# Design review of a minibinder against a PD(D/E)XK endonuclease domain-containing protein

Target, a PD(D/E)XK endonuclease domain-containing protein from Bacillales: MAHETITKGRHSELLAQTALLANGWSVAEPIAPEPFDLVARAPGTTEWRRIQIKSARVRDDRKDQVVCNARKNNGKPYEISDCDLFIAVLNGEVFMFENREITEYWVGVDLIDTKWTRLSTGIESLKTIESGADN

Starting minibinder, 65 residues: MTKRERLIAYLEYRIAQLEARLAELKVQIRNASSPEERRILRNAQKIARVFKIKQLERLMELRAQ

This is the structural model for those sequences.
Amino acid sequence: MAHETITKGRHSELLAQTALLANGWSVAEPIAPEPFDLVARAPGTTEWRRIQIKSARVRDDRKDQVVCNARKNNGKPYEISDCDLFIAVLNGEVFMFENREITEYWVGVDLIDTKWTRLSTGIESLKTIESGADN
Amino acid sequence: MTKRERLIAYLEYRIAQLEARLAELKVQIRNASSPEERRILRNAQKIARVFKIKQLERLMELRAQ
Repeated sequence: MAHETITKGRHSELLAQTALLANGWSVAEPIAPEPFDLVARAPGTTEWRRIQIKSARVRDDRKDQVVCNARKNNGKPYEISDCDLFIAVLNGEVFMFENREITEYWVGVDLIDTKWTRLSTGIESLKTIESGADN
Repeated sequence: MTKRERLIAYLEYRIAQLEARLAELKVQIRNASSPEERRILRNAQKIARVFKIKQLERLMELRAQ
């Protein structure tokens, strides 16, 4: 059995990369350690954005709230010089938002699509194709 | 410069870049060489529009503090 912490981290990274690719982004990983996990370029652009991938969860003690912990090992927030964007993975769903230099990002479950940008994993596209002429 | 002022300046910069991006995407969508390319570009346009709206909302919140 793979080490549980390593497996969870890699699973989130793979989901984030899958979502980026499904939305037509180019994706690359740094060879050496960097303050970000990957760089990605939106379709039709030349700019590469530095992205940190984090897990998000619904708080057990606050069931209507989602939290994404973006704290460095030293307890401090990622600065704009470290990364441009975060990708939060929540129960197989992928969201993206700008780095605001804070340690935790909170959003109400009902407001997640209002404050964070959802990235389809491509399943919706396959469903639409299989359904035929839906518009 | 305070953290708030630095974030405001950063957001203003990002919004200007997103506006330029949206103008470029409009041209790219019109000139797309295939239905698949056009669909991908329209999705990128949708995402960029959402990003711009969110950054504008965040900017207004910071300015109101």

The site is mostly loop, with some strand and helix, and the binder lays two helices across it. From helix 1, Lys3 reaches target Glu101, Tyr10 rests on target Ile80, Arg14 pairs with target Glu47, and Arg21 and Gln28 hydrogen bond to the backbone of target Gly44. From helix 2, Ile40 and Ala44 cover target Pro43, Asn43 hydrogen bonds to target Asn23, and Ile47 and Phe51 lie against target Thr117 and Met96. Further along, Lys54 meets target Thr114 and Lys115, while Gln55 and Arg58 touch target Glu98 and Arg100.

Every structure and effect here comes from comparing computed models of the complex, not from measurement. Each mutant is built on the best design so far, the incumbent, and judged against it.

Mutant 1. With binder Arg21 changed to Lys, the predicted interaction with the target suffers badly. Arg21, on helix 1, hydrogen bonds to the backbone of target Gly44 and leans on Thr45 in the same loop. The mutant cannot be placed reliably, so its contacts are unknown. Lysine keeps the charge, which suggests that reach and hydrogen bond geometry matter more here.

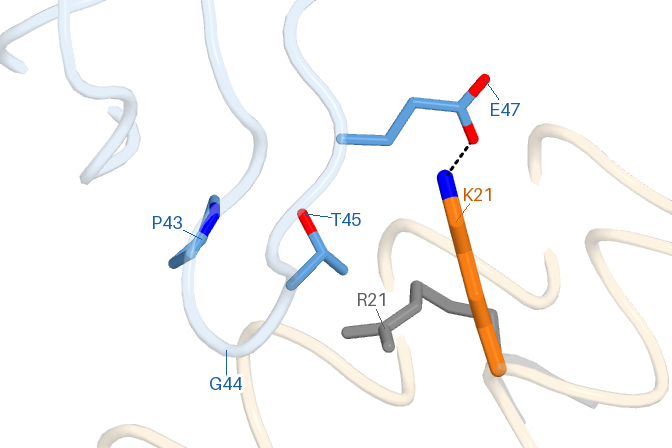
Binder Arg21 (gray) to Lys (orange), with target Pro43, Gly44, Thr45 and Glu47 in blue. In every panel, a dashed line is a polar contact in that particular model; the text follows the consensus of the predictions, so the two can differ.

Mutant 2. The Arg21 to Phe variant is expected to bind far less tightly than the incumbent. It too has no dependable placement. A phenyl ring offers a flat surface to the loop but cannot replace arginine's hydrogen bond to target Gly44, so packing alone seems insufficient.

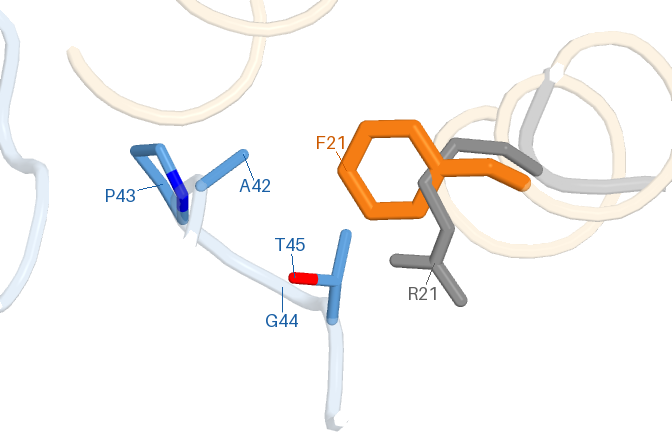
Binder Arg21 to Phe, laid onto the earlier design's pose, with target Ala42, Pro43, Gly44 and Thr45.

Mutant 3. For Lys3 to Leu, modelled binding gets much worse. Lys3, at the start of helix 1, donates a hydrogen bond to the backbone of target Glu101. The mutant's position is unresolved, but a leucine side chain cannot make that bond, and a nonpolar group may be a poor neighbour for this charged loop.

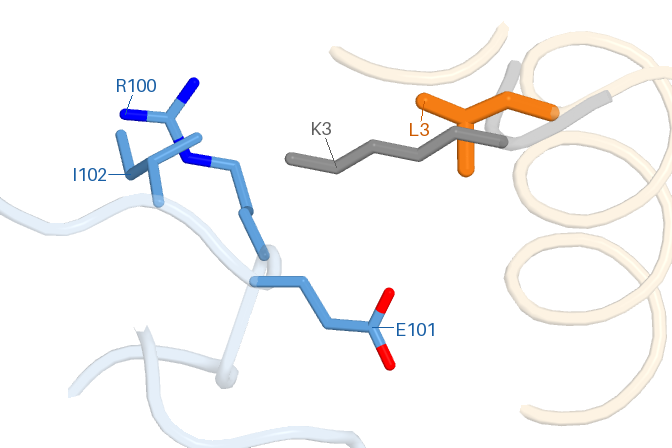
Binder Lys3 to Leu, superimposed on the earlier design's pose, with target Arg100, Glu101 and Ile102.

Mutant 4. Arg14 to Lys yields a looser predicted binder. Arg14, in the middle of helix 1, forms a salt bridge with target Glu47 despite the nearby positive charge of target Arg49. Lysine could in principle pair with the same acid, but no clear binding mode emerges. Arginine's longer reach and forked tip may be what the pairing needs.

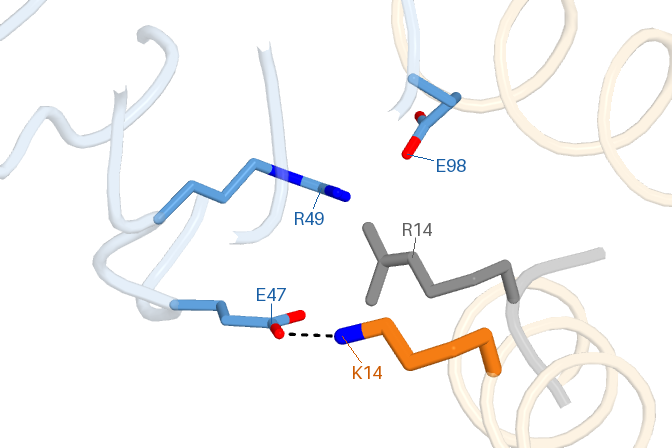
Binder Arg14 to Lys, with target Glu47, Arg49 and Glu98.

Mutant 5. When Ile47 becomes Leu, the computed interaction suffers. Ile47, on helix 2, sits against target Thr117. The two side chains are alike in size and hydrophobicity, so the position of the branch probably matters, though the mutant's model is too uncertain to show how.

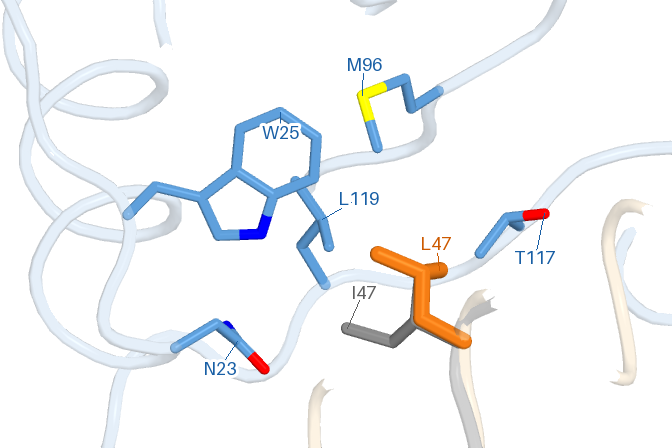
Binder Ile47 to Leu, laid onto the earlier design's pose, with target Asn23, Trp25, Met96, Thr117 and Leu119.

Mutant 6. The Arg14 to Glu variant is predicted to bind less tightly than the incumbent. Reversing the charge could relieve repulsion from target Arg49, but it also puts an acid where the salt bridge to target Glu47 forms. No trustworthy complex results, and the likely reading is that the bridge outweighs the repulsion.

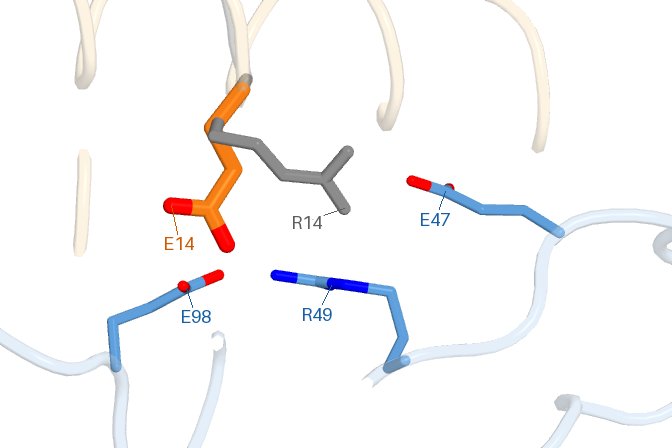
Binder Arg14 to Glu, overlaid on the earlier design's pose, with target Glu47, Arg49 and Glu98.

Mutant 7. With Gln28 to Glu, predicted binding falls sharply. Gln28, late in helix 1, lies against target Gly44 and hydrogen bonds to its backbone. Glutamate has nearly the same shape, but it is charged and lacks the amide's hydrogen bond donor. Either difference could be responsible, and the mutant has no settled position from which to judge.

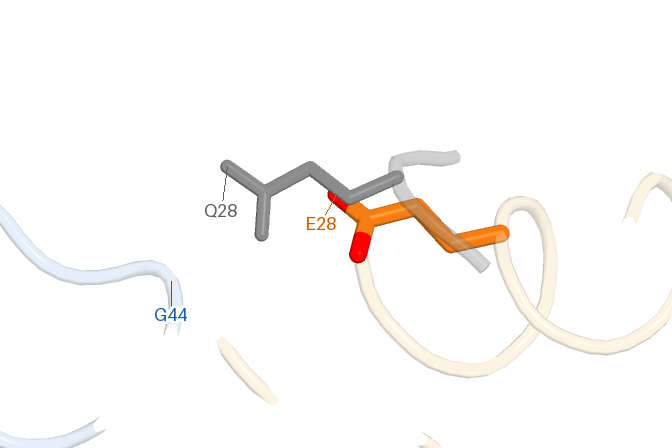
Binder Gln28 to Glu, with target Gly44.

Mutant 8. Ile47 to Thr and Arg58 to Glu, applied together, yield a looser binder in the prediction. On helix 2, the first puts a smaller, polar residue where Ile47 meets target Thr117. The second replaces an arginine that touches the like-charged target Arg100, which looks favorable on paper. The new contacts cannot be read, and the loss cannot be assigned to either mutation alone.

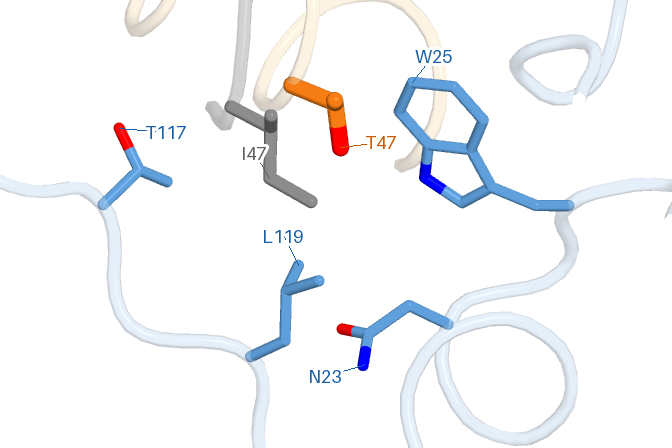
Binder Ile47 to Thr, with target Asn23, Trp25, Thr117 and Leu119.

Mutant 9. With Lys54 changed to Leu, the modelled interaction suffers heavily. Lys54, on helix 2, hydrogen bonds to the backbone of target Thr114 and runs alongside target Lys115. The mutant does not dock convincingly, perhaps because this patch calls for a polar group and leucine has none.

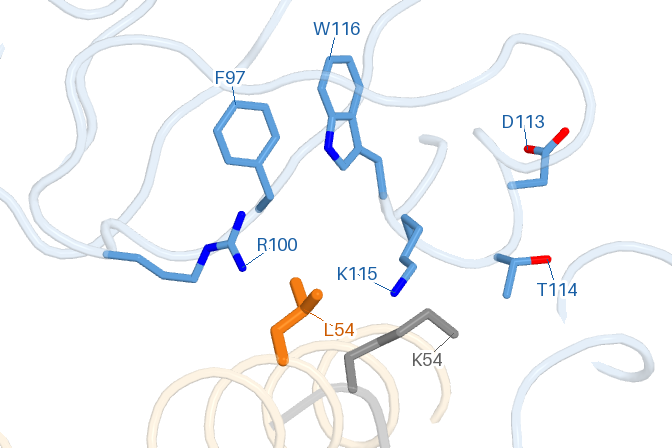
Binder Lys54 to Leu, with target Phe97, Arg100 and Asp113 through Trp116.

Mutant 10. The Lys54 to Tyr variant is expected to bind less tightly than the incumbent. Its placement is again unclear, though the penalty is smaller than with leucine. The hydroxyl may partly meet the need for polarity, while the rigid ring may be unable to follow lysine's path to target Thr114.

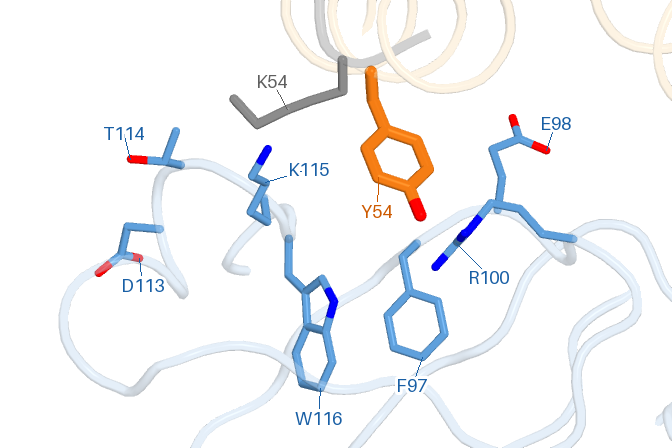
Binder Lys54 to Tyr, with target Phe97, Glu98, Arg100 and Asp113 through Trp116.

Mutant 11. For Gln55 to Lys, computed binding gets worse. Gln55, on helix 2, rests against target Glu98, a strand residue. A positive charge beside that acid might seem attractive, yet the mutant finds no well-defined position. The known contacts do not explain the result.

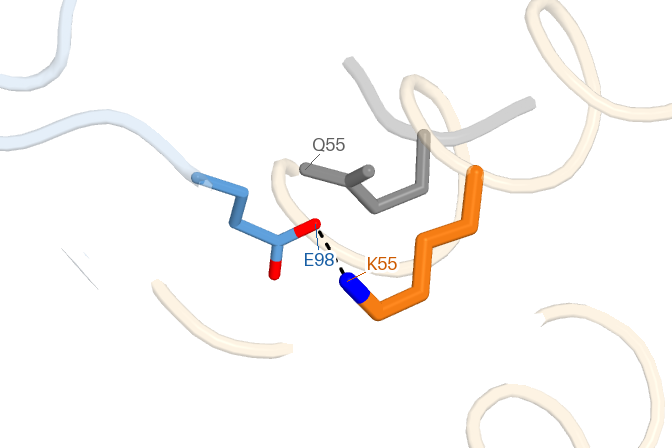
Binder Gln55 to Lys, with target Glu98.

Mutant 12. Tyr10 to Lys yields a much looser predicted binder. Tyr10, on helix 1, covers target Ile80, a hydrophobic loop residue. There is no reliable picture of the lysine's contacts, but a slender, charged chain is probably a poor substitute for the ring's broad face.

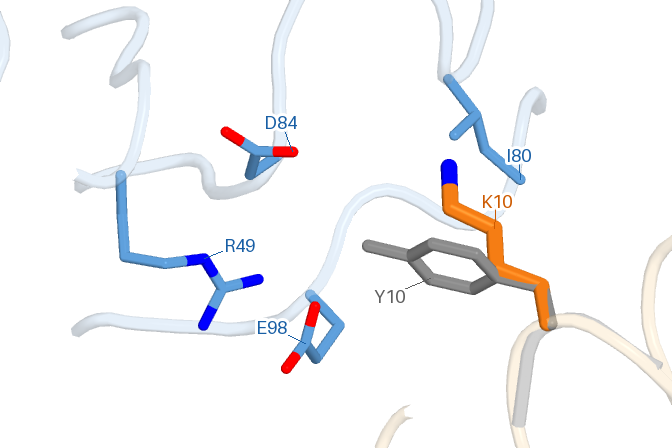
Binder Tyr10 to Lys, laid onto the earlier design's pose, with target Arg49, Ile80, Asp84 and Glu98.

Mutant 13. When Leu18 becomes Tyr, the predicted interaction benefits greatly. Leu18, on helix 1, has no consistent contact with the target. Tyrosine hydrogen bonds to two target strand residues, Arg49 and Glu98, and also lies against Glu98. Its length and its hydroxyl, which can both donate and accept, seem well suited to this oppositely charged pair. Binder Lys3 also gains a salt bridge with target Glu101. This mutant becomes the incumbent.

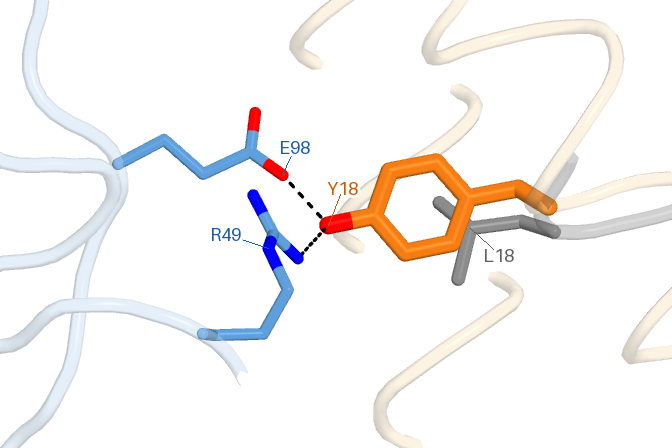
Binder Leu18 to Tyr, with target Arg49 and Glu98.

Mutant 14. The Tyr18 to Ile variant is predicted to bind far less tightly than the new incumbent. Isoleucine cannot hydrogen bond to target Arg49 or Glu98, and the complex is no longer well defined. Both aliphatic residues do poorly here, which supports the case for reach and a polar tip. Tyr18 stays.

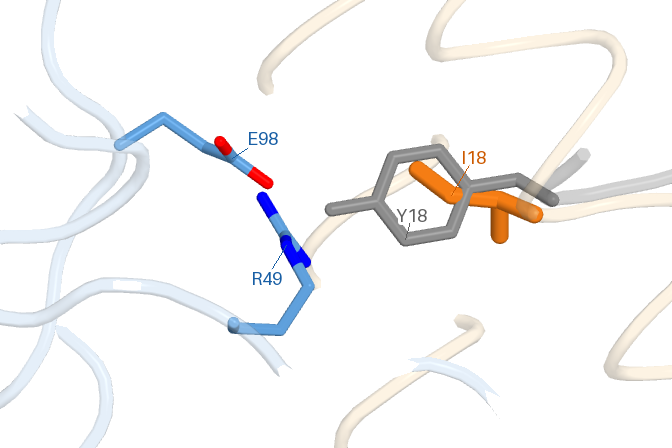
Binder Tyr18 to Ile, with target Arg49 and Glu98.

Mutant 15. With Arg58 to Trp, modelled binding gets better. In the incumbent, Arg58 only grazes target Arg100, whereas tryptophan settles against both Asn99 and Arg100 of that loop. Trading a repelling charge for a broad ring plausibly explains the gain. Elsewhere, binder Glu61 gains a salt bridge with target Arg100, and binder Leu41 meets target Pro43. Trp58 is carried forward.

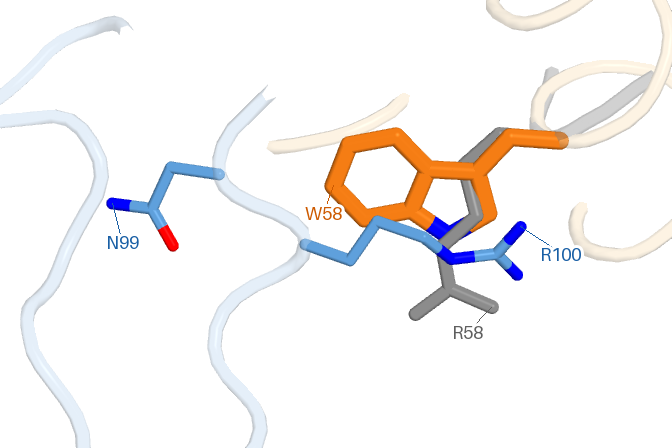
Binder Arg58 to Trp, with target Asn99 and Arg100.

Mutant 16. Ile47 to Leu, applied to the present incumbent, yields a looser computed binder. Leucine keeps the contact with target Thr117 and adds target Trp25, but the hydrogen bond from binder Asn43 to target Asn23 disappears. The altered branching may disturb the neighbouring helical turn, costing more than the extra packing returns. Ile47 stays.

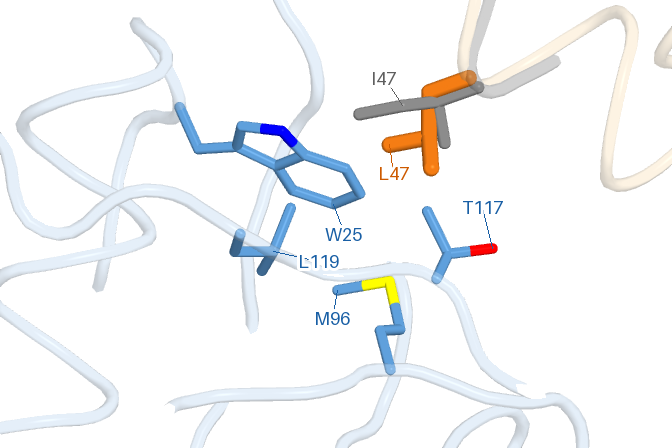
Binder Ile47 to Leu, with target Trp25, Met96, Thr117 and Leu119.

Mutant 17. With Arg21 changed to Tyr, the predicted interaction benefits. By this stage Arg21 only leans on target Thr45. Tyrosine spreads along target Ala42, Pro43, Gly44 and Thr45 and hydrogen bonds to the Pro43 backbone. Binder Arg14 also comes against target Arg49, and binder Lys54 gains a hydrogen bond to the backbone of target Lys115. The contrast with phenylalanine points to the hydroxyl, although that mutant is built on the starting design, so the comparison is imperfect. Tyr21 is kept.

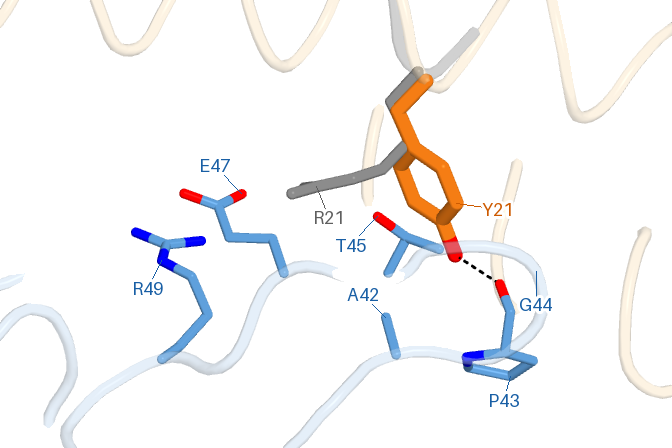
Binder Arg21 to Tyr, with target Ala42 through Thr45, Glu47 and Arg49.

Mutant 18. The variant combining Leu7 to Gln and Lys54 to Asp is expected to bind more tightly than the incumbent. On helix 1, Leu7 touches target Ile80 and Glu101, while glutamine hydrogen bonds to Glu101. Position 54 exchanges its bond to target Lys115 for a salt bridge and a backbone hydrogen bond with target Arg100, which now also pairs with binder Glu57. Three contacts lapse: binder Lys3's salt bridge with target Glu101, binder Tyr21's packing against target Pro43, and binder Phe51's against target Thr117. The acids around Arg100 may outweigh these losses, but neither mutation is tested alone. Both are kept.

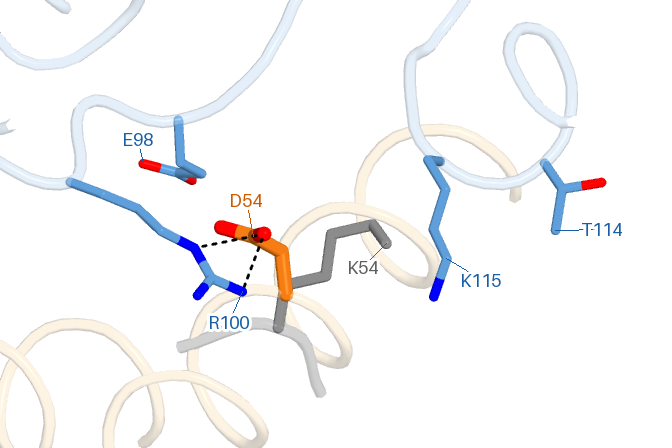
Binder Lys54 to Asp, with target Glu98, Arg100, Thr114 and Lys115.

The best design overall carries Leu7 to Gln, Leu18 to Tyr, Arg21 to Tyr, Lys54 to Asp and Arg58 to Trp, and its predicted binding is far better than the starting design's.

Final sequence: MTKRERQIAYLEYRIAQYEAYLAELKVQIRNASSPEERRILRNAQKIARVFKIDQLEWLMELRAQ

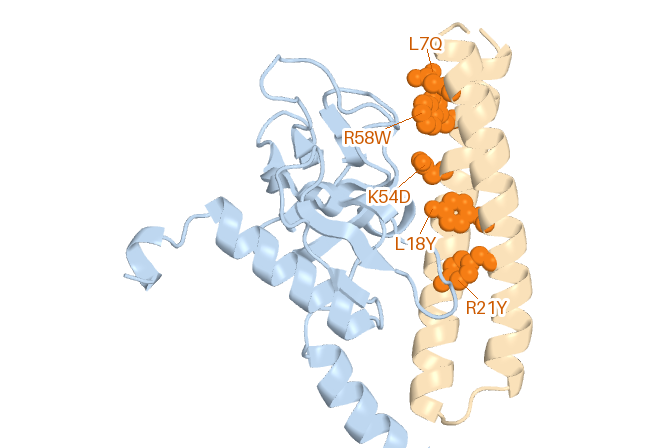
The whole final complex, with the target in pale blue, the binder in pale orange and the side chains that differ from the start as orange spheres.

On helix 1, the predictions favor side chains that combine packing with hydrogen bonding. The clearest case is Tyr18, spanning target Arg49 and Glu98. The target loop from Ala42 to Thr45 suits donors that reach its backbone, namely Tyr21 and the neutral Gln28. The models also prefer Arg14 opposite target Glu47 and the ring of Tyr10 over target Ile80.

On helix 2, the favored design covers target Pro43 with the nonpolar Ile40, Leu41 and Ala44, bonds Asn43 to target Asn23, and fits Ile47 against target Thr117. Phe51 lies on the target strands at Leu85 and Met96 through Glu98, and Gln55 hydrogen bonds to target Glu98. Target Arg100 is met by the ring of Trp58 and the acids Asp54, Glu57 and Glu61, though the evidence for Asp54 is shared with Gln7.

The predictions disfavor leucine at binder positions 3, 47 and 54, tyrosine at 54, aliphatic residues at 18, phenylalanine at 21, glutamate at 14 and 28, and lysine at 10, 14, 21 and 55. Matching charge or size alone is seldom enough in these models, which favor side chains whose shape fits the surface and whose polar groups reach a partner.